A tyrosine on a helix, next to an arginine, marks the binding site on this HTH LysR-type domain-containing protein from a Thorarchaeota archaeon. All structures and outcomes here are computed predictions, plausible but untested by experiment.

Target sequence: MEIVRSLRPRWKLWLEKSGVYVFGLGAYTLLRAIQKTGSLSEGARLAGMSYRYAWGVVRKIEKQLGVKLIETHRGGAVGGGGATVTEAALELMSVFSKIGDEFERVAARTFPRD

Starting minibinder, 93 residues: MIEVDVSVDESGNPTVSGNFDDLDVEPVREIIDLERGLYVAVLQEEEDGRYYVDVYRLEDGFARVVEESAREFDDEEEAVRELERLYRKWLAR

This is the structural model for those sequences.
């Protein structure tokens, strides 16, 4: 297994519904940033997204799943206001991170660092 | 940051794609400048069909927004003109 020691695994994760893409790393990163900042606008910035792109990400998932992912509060200046992640968003984030954590654990055991 | 795959097709033309973005936020028009690491895209909002323009910096498998258009457009050609204006702006930097 000496040649394996020089290799490192890479992977991507996304969740599908009926074979259709729904939720991936971009959405996870955005929702986590919204959770930390309380703001869609600031969350989008931290996730490297424009406000409009970020809003589109959230709305598409909400439409695909029939649930709210964020609750907004009294709109502020242009580019956003207060926002909180919903229980549905937290569940998606939790499932996504748990699967990602298991991949990392397997990778660490299979490709140990010296 | 948005995960993207940056490559060059068989004809030598640059491409930018993302596994999760191919289904949801496919650009209507785009400029890909690999030498400057710039990606400018006309995007369309699903709900109202209006267009907007984002400028991205390409960074090793990711796109990070560096500017978005000041407004949305009802007409695709207006958005394309804004895409061209923003690209020229970032070329001058």
């Amino acid at each position: 297994m000496e040649i394996v020691r020089s290799l490192r695994p890479r992977w991507k994760l996304w969740l599908e519904k009926s074979g259709v893409y729904v939720f991936g790393l971009g959405a996870y990163t955005l929702l986590r940033a919204i959770q930390k900042t309380g703001s869609l606008s600031e969350g989008a910035r931290l996730a490297g997204m424009s406000y409009r792109y970020a809003w589109g990400v959230v709305r598409k998932i909400e439409k695909q799943l029939g649930v709210k992912l964020i609750e907004t509060h009294r709109g502020g200046a242009v580019g956003g206001g207060g926002a909180t992640v919903t229980e549905a968003a937290l569940e998606l984030m939790s499932v996504f991170s748990k699967i990602g954590d298991e991949f990392e654990r397997v990778a660490a055991r299979t490709f140990p660092r010296d | 940051m948005i995960e993207v795959d940056v490559s060059v097709d068989e004809s030598g033309n640059p491409t930018v794609s993302g596994n999760f973005d191919d289904l949801d936020v496919e650009p209507v028009r785009e400029i890909i400048d690999l030498e400057r690491g710039l990606y400018v895209a006309v995007l369309q909002e699903e709900e109202d069909g209006r267009y907007y323009v984002d400028v991205y910096r390409l960074e090793d498998g990711f796109a990070r927004v560096v500017e978005e258009s000041a407004r949305e457009f009802d007409d695709e050609e207006e958005a394309v003109r804004e895409l061209e204006r923003l690209y020229r702006k970032w070329l001058a930097r």

Initially, binder loops surround that tyrosine, Tyr53, while binder strands meet the target from Gly48 to Arg52. Each mutant alters the template, meaning the best binder so far.

## Mutant 1: L23G

Against the starting template, L23G is predicted to be better. Binder Leu23, in a loop, only grazes target Lys60, whereas Gly23 hydrogen-bonds through its backbone to target Tyr53. Binder Asn19 and Tyr52 also gain hydrogen bonds to that tyrosine. Glycine's flexibility may let the loop settle around it, and the change is carried forward.

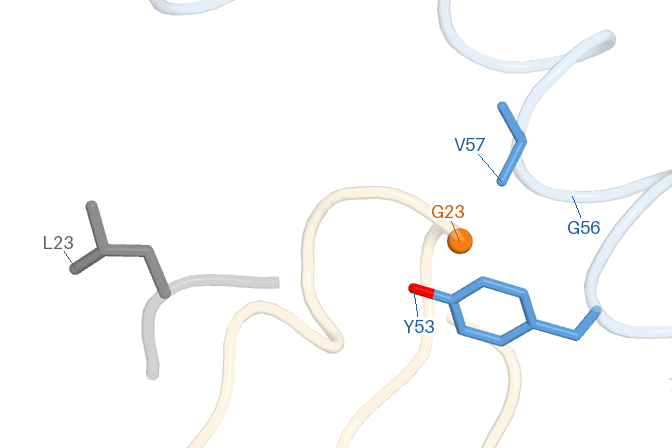
L23G near target Tyr53, Gly56 and Val57, with the old binder overlaid on the new pose (old side chain gray, new orange, target blue). In every panel, a dashed line is a polar contact in that particular model; the text goes by what most predictions agree on, which may be fewer bonds.

## Mutant 2: E68Y

The model says E68Y leaves the interface about as strong, so the template stays. On a binder strand, Tyr68 still touches target Ser50 but lacks the glutamate's salt bridge to Arg52 and hydrogen bond to the Tyr51 backbone. A new contact between binder Phe62 and target Leu25 may partly compensate.

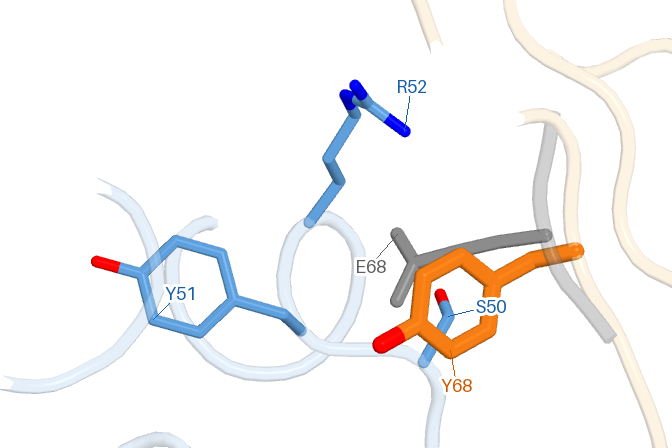
E68Y beside target Ser50, Tyr51 and Arg52.

## Mutant 3: D21E and Y52H

Relative to the template, D21E with Y52H is expected to bind worse. Binder loop residue 21 loses its salt bridge to target Lys60, and strand residue 52 its hydrogen bond to the target's Tyr53 backbone, perhaps because histidine is shorter. Target Arg52 also loses polar contacts with binder Glu68, Ser69 and Ala70. Either change could be responsible.

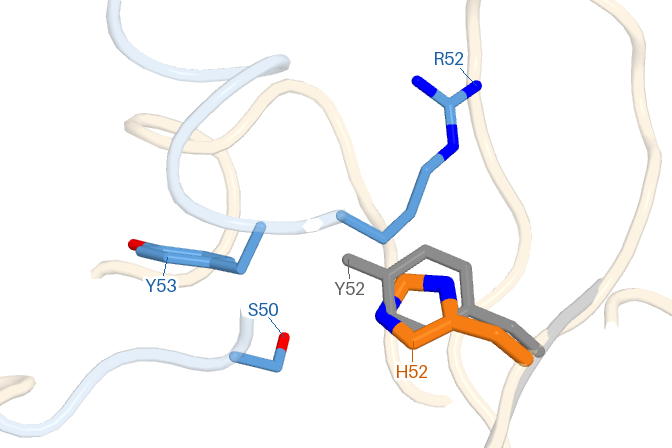
Y52H with target Ser50, Arg52 and Tyr53.

## Mutant 4: E3P

E3P is computed to be worse than the template. Binder Glu3, in the N-terminal loop, brushes target Lys12, while proline rests against target Leu25. The pose shifts, and the backbones of binder Asn19 and Gly23 lose their hydrogen bonds to target Tyr53, suggesting an indirect cost.

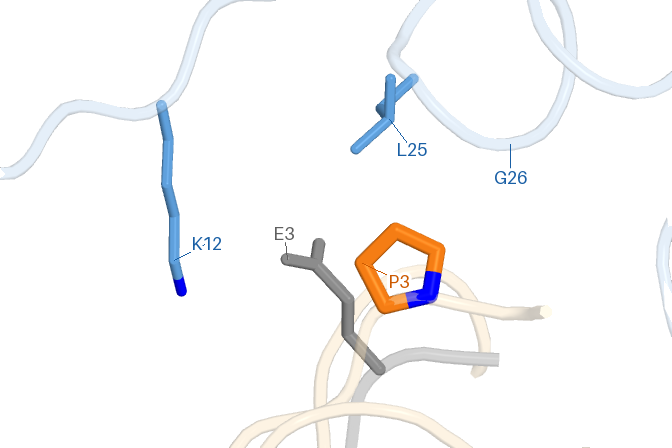
E3P near target Lys12, Leu25 and Gly26.

## Mutant 5: D54E

In the model, D54E greatly weakens the interface. Either acid on this binder strand hydrogen-bonds to target Ser50. With glutamate, however, binder Tyr52 and Glu68 lose their hydrogen bonds to the target backbone at Tyr53 and Tyr51. The extra methylene probably preserves its own bond at the expense of the neighboring fit.

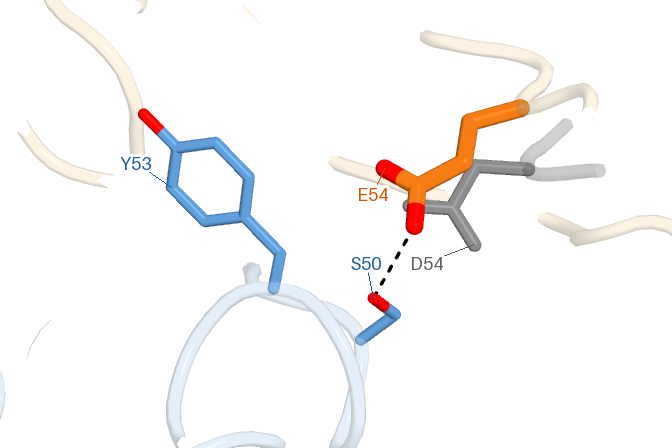
D54E beside target Ser50 and Tyr53.

## Mutant 6: E47N and D54E

Compared with the template, E47N with D54E is predicted to bind far worse. Neutral Asn47 in a binder loop gives up the salt bridge to target Arg59. Binder Glu54 again keeps its bond to target Ser50 while the same neighboring bonds disappear. D54E alone produces a large loss, so the effect of E47N is unclear.

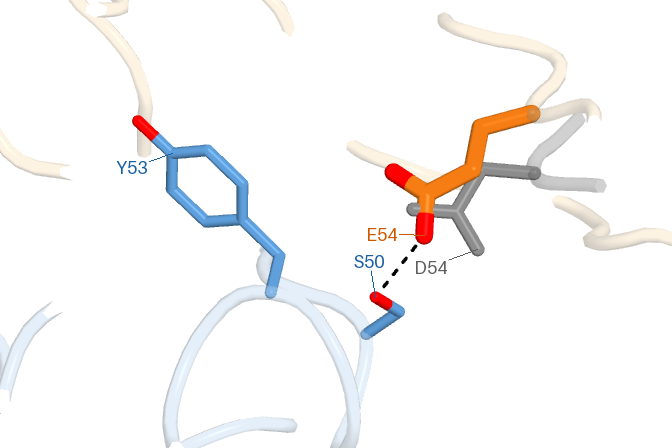
D54E in the double mutant, with target Ser50 and Tyr53.

## Mutant 7: V25K

The prediction for V25K is worse than for the template. Both side chains in this binder loop lie against target Tyr53, but with lysine the pose moves, breaking loop hydrogen bonds to target Tyr21, Tyr53 and Lys60. A long cation may suit this basic surface less well than compact valine.

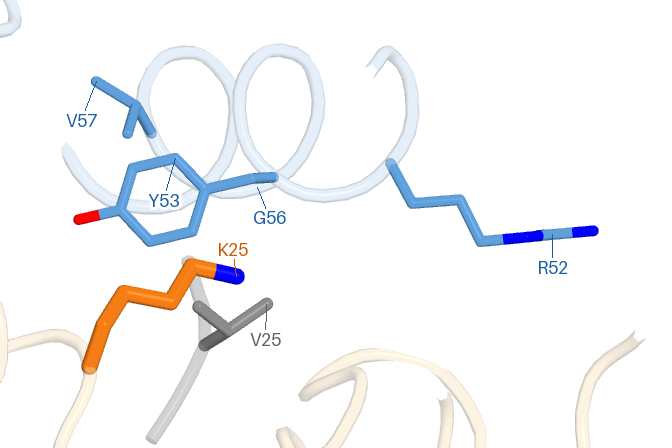
V25K near target Arg52, Tyr53 and Val57, with the old binder overlaid on the new pose.

## Mutant 8: D22R

According to the model, D22R leaves interface strength about level, and it is not retained. Binder Asp22 hydrogen-bonds to target Tyr21, whereas arginine leans on target Tyr53. Hydrogen bonds to target Tyr53 and Lys60 are lost, possibly offset by new contacts near the binder's N-terminus, including a salt bridge from Asp5 to target Lys12.

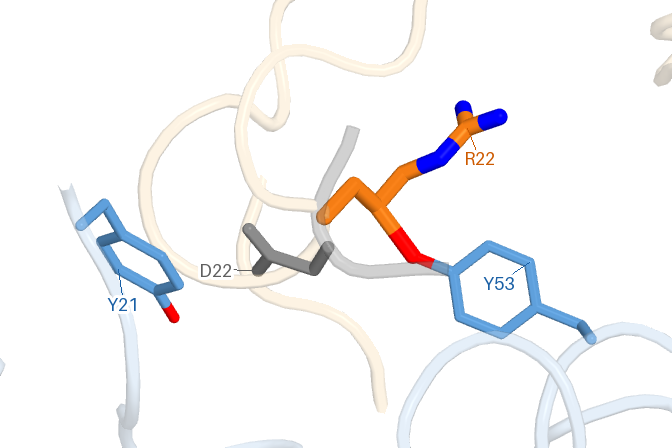
D22R with target Tyr21 and Tyr53.

## Mutant 9: E3Y

Relative to the template, E3Y is expected to bind less well. The ring contacts target Lys12 and Leu25, where glutamate scarcely reaches the lysine. As with proline, though, binder Asn19 and Gly23 lose their bonds to target Tyr53, which may outweigh the added packing.

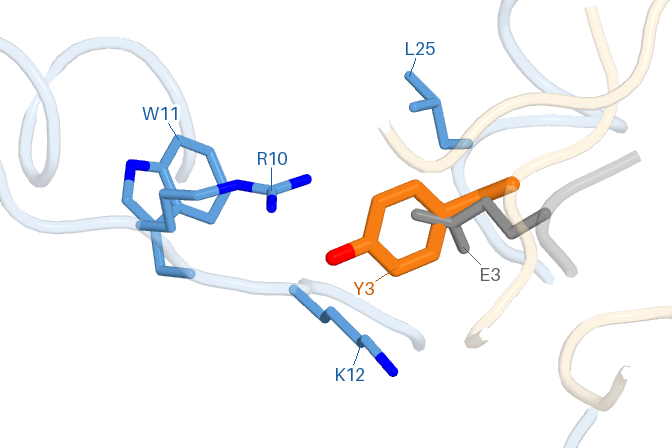
E3Y among target Arg10, Trp11, Lys12 and Leu25.

## Mutant 10: N19L and E72Q

N19L with E72Q is computed to be better than the template. Binder Leu19 gives up a backbone hydrogen bond to target Tyr53, and its loop neighbor Phe20 forms one instead. In another binder loop, Gln72 stays against target Arg52 without the former salt bridge, while binder Glu3 gains one with target Arg10. Neither change can be credited separately, and both join L23G in the template.

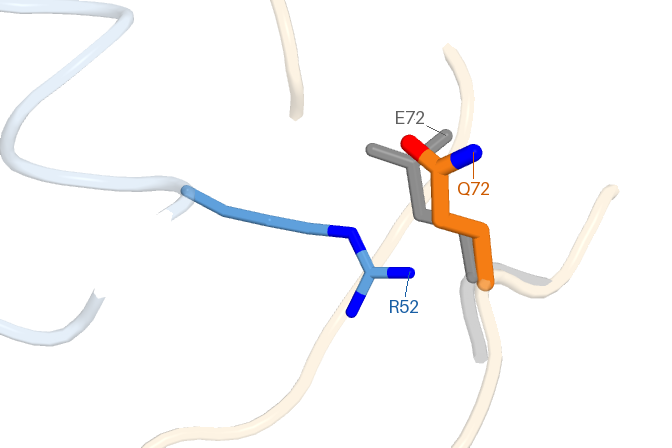
E72Q beside target Arg52.

## Mutant 11: D24W and E68Y

The model says D24W with E68Y weakens the interface. Binder loop residue 24 extends its contact from target Lys60 to Tyr53 and Gly56. Binder Tyr68 again lacks the polar bonds to target Tyr51 and Arg52, and binder Tyr52 loses its bond to the target backbone. E68Y alone is neutral on the earlier template, so the cost may depend on the pairing or the new background.

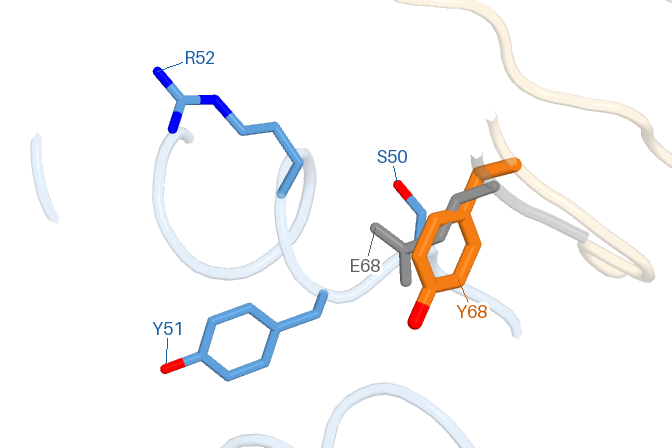
E68Y in the double mutant, with target Ser50, Tyr51 and Arg52.

## Mutant 12: D24W and V40F

D24W with V40F is predicted to bind about as well as the template, which stays. Tryptophan keeps the aspartate's contact with target Lys60 and this time reaches target Gln64. Binder strand residue 40 has no lasting target contact in either form. The added bulk brings no evident benefit.

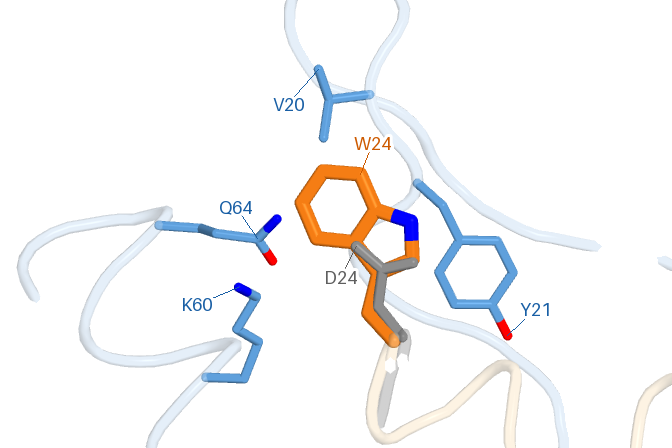
D24W near target Val20, Tyr21, Lys60 and Gln64.

## Mutant 13: E3N and E68R

Against the template, E3N with E68R is computed to be far worse. The original glutamates form salt bridges with target Arg10 and Arg52, respectively, but the mutant cannot be placed reliably, so its contacts are unknown. Repulsion between binder Arg68 and target Arg52 is plausible, although that change is not tested alone.

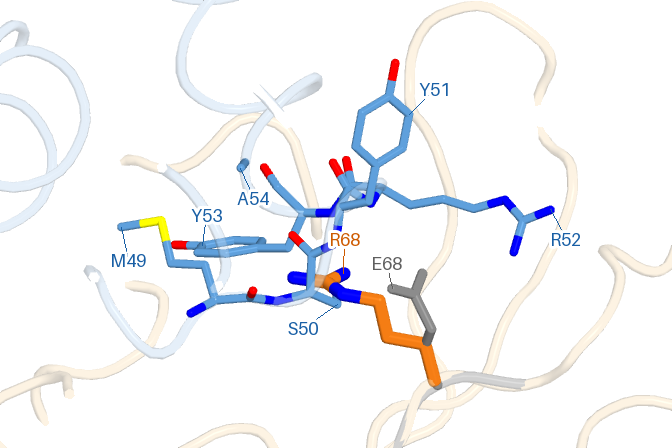
E68R overlaid on the template's pose, near target Ser50, Tyr51 and Arg52.

## Mutant 14: L19Q and F20L

In the model, L19Q with F20L sharply weakens the interface. Binder residue 19 remains marginal to target Tyr53. Binder Leu20 still touches that tyrosine, but the backbone hydrogen bonds to it from positions 20 and 23 vanish. Phenylalanine may help shape the loop, though L19Q could also contribute.

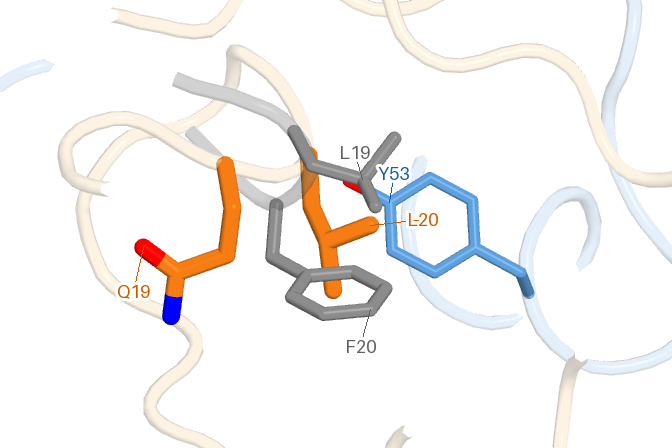
L19Q and F20L beside target Tyr53.

## Mutant 15: E84Y

Relative to the template, E84Y is expected to bind much the same, and it is not kept. Neither residue at this position in the binder's helix makes a persistent target contact, consistent with the neutral result.

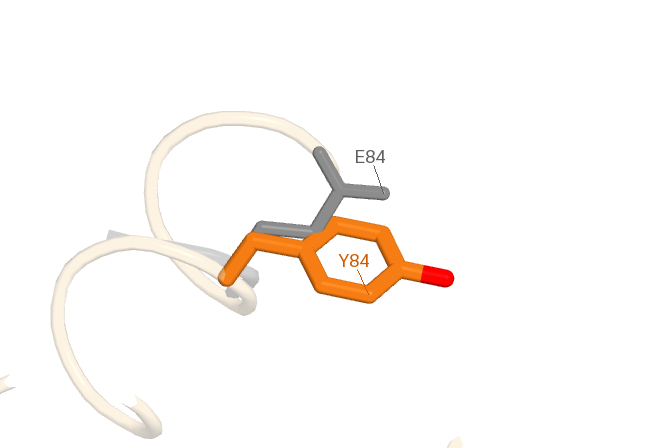
E84Y, with no target residue close enough to draw.

## Mutant 16: E3P and I32V

E3P with I32V is predicted to be roughly equivalent to the template, which stands. Proline trades the salt bridge with target Arg10 for contact with target Leu25, and binder strand residue 32 stays outside the interface. Unlike in mutant 4, the bonds to target Tyr53 survive, which could reflect either the newer template or I32V.

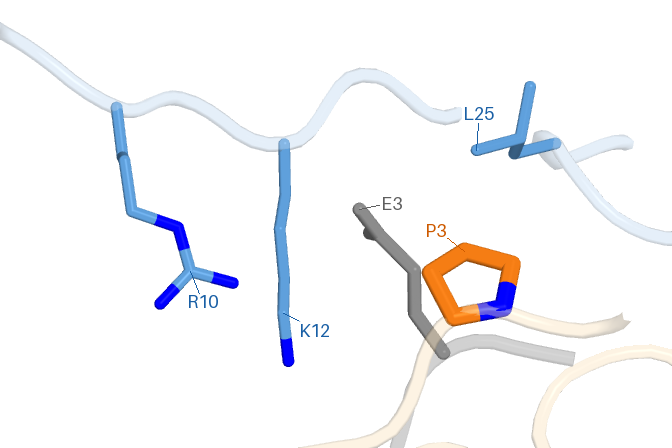
E3P near target Arg10, Lys12 and Leu25.

## Mutant 17: E3K and R64Q

The model says E3K with R64Q roughly preserves interface strength, and neither is adopted. Binder Lys3 puts a like charge near target Arg10 in place of a salt bridge, while binder strand residue 64 still only skims target Gly48. A new salt bridge from binder Asp21 to target Lys12 may compensate.

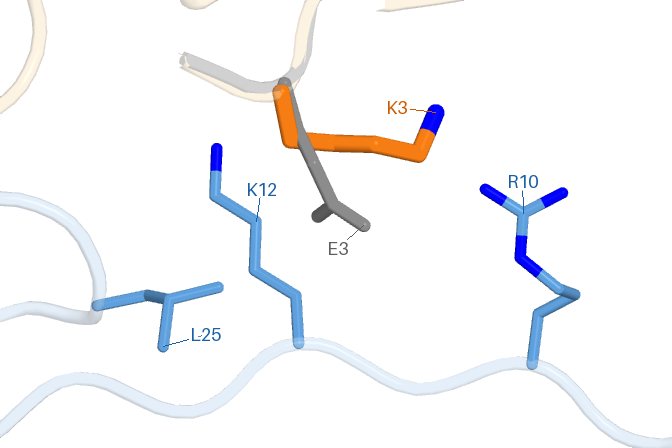
E3K near target Arg10, Lys12 and Leu25.

## Mutant 18: L43F

Compared with the template, L43F is expected to bind far worse. Leucine on this binder strand hardly reaches target Tyr53, whereas phenylalanine presses against it. Binder Phe20 loses its hydrogen bond to that tyrosine, and binder Asp22 its bond to target Tyr21, suggesting that the larger ring disturbs the loop's fit.

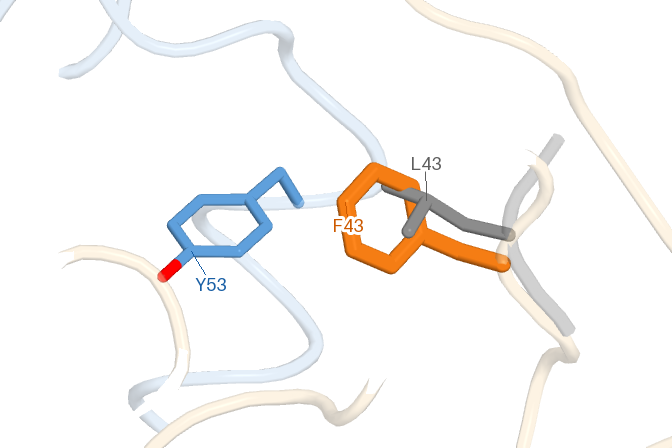
L43F beside target Tyr53.

## What the predictions favor

The best design is mutant 10, which carries N19L, L23G and E72Q and is predicted to bind far better than the start.

Final sequence: MIEVDVSVDESGNPTVSGLFDDGDVEPVREIIDLERGLYVAVLQEEEDGRYYVDVYRLEDGFARVVEESARQFDDEEEAVRELERLYRKWLAR

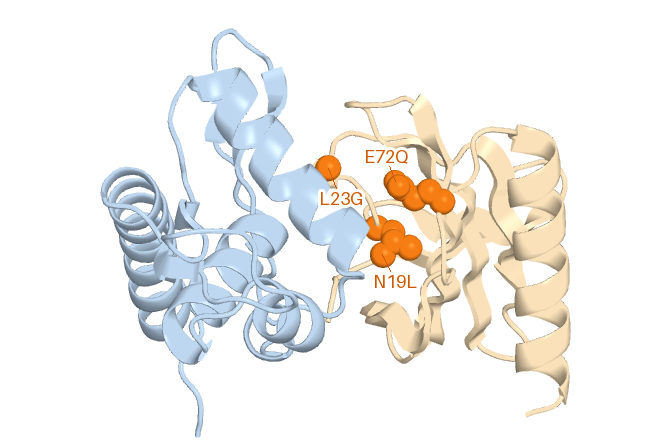
The final complex, with the target pale blue, the binder pale orange and side chains differing from the start as orange spheres.

The predictions favor a binder loop that offers backbone hydrogen bonds to target Tyr53, with glycine at 23, compact valine at 25 and probably phenylalanine at 20. On the binder strands, they favor a short aspartate at 54 for target Ser50 and leucine rather than phenylalanine at 43. Binder Val65 pairs with the backbone of target Gly48, while binder Tyr52, Glu68 and Gln72 surround target Arg52, although position 68 can accept tyrosine. Binder position 3 appears more tolerant in the final background than earlier.

The predictions argue against added length or bulk at binder positions 54 and 43, lysine at 25 and, less certainly, arginine at 68. Extra packing seems to offer little when it costs the hydrogen bonds around target Ser50 to Tyr53.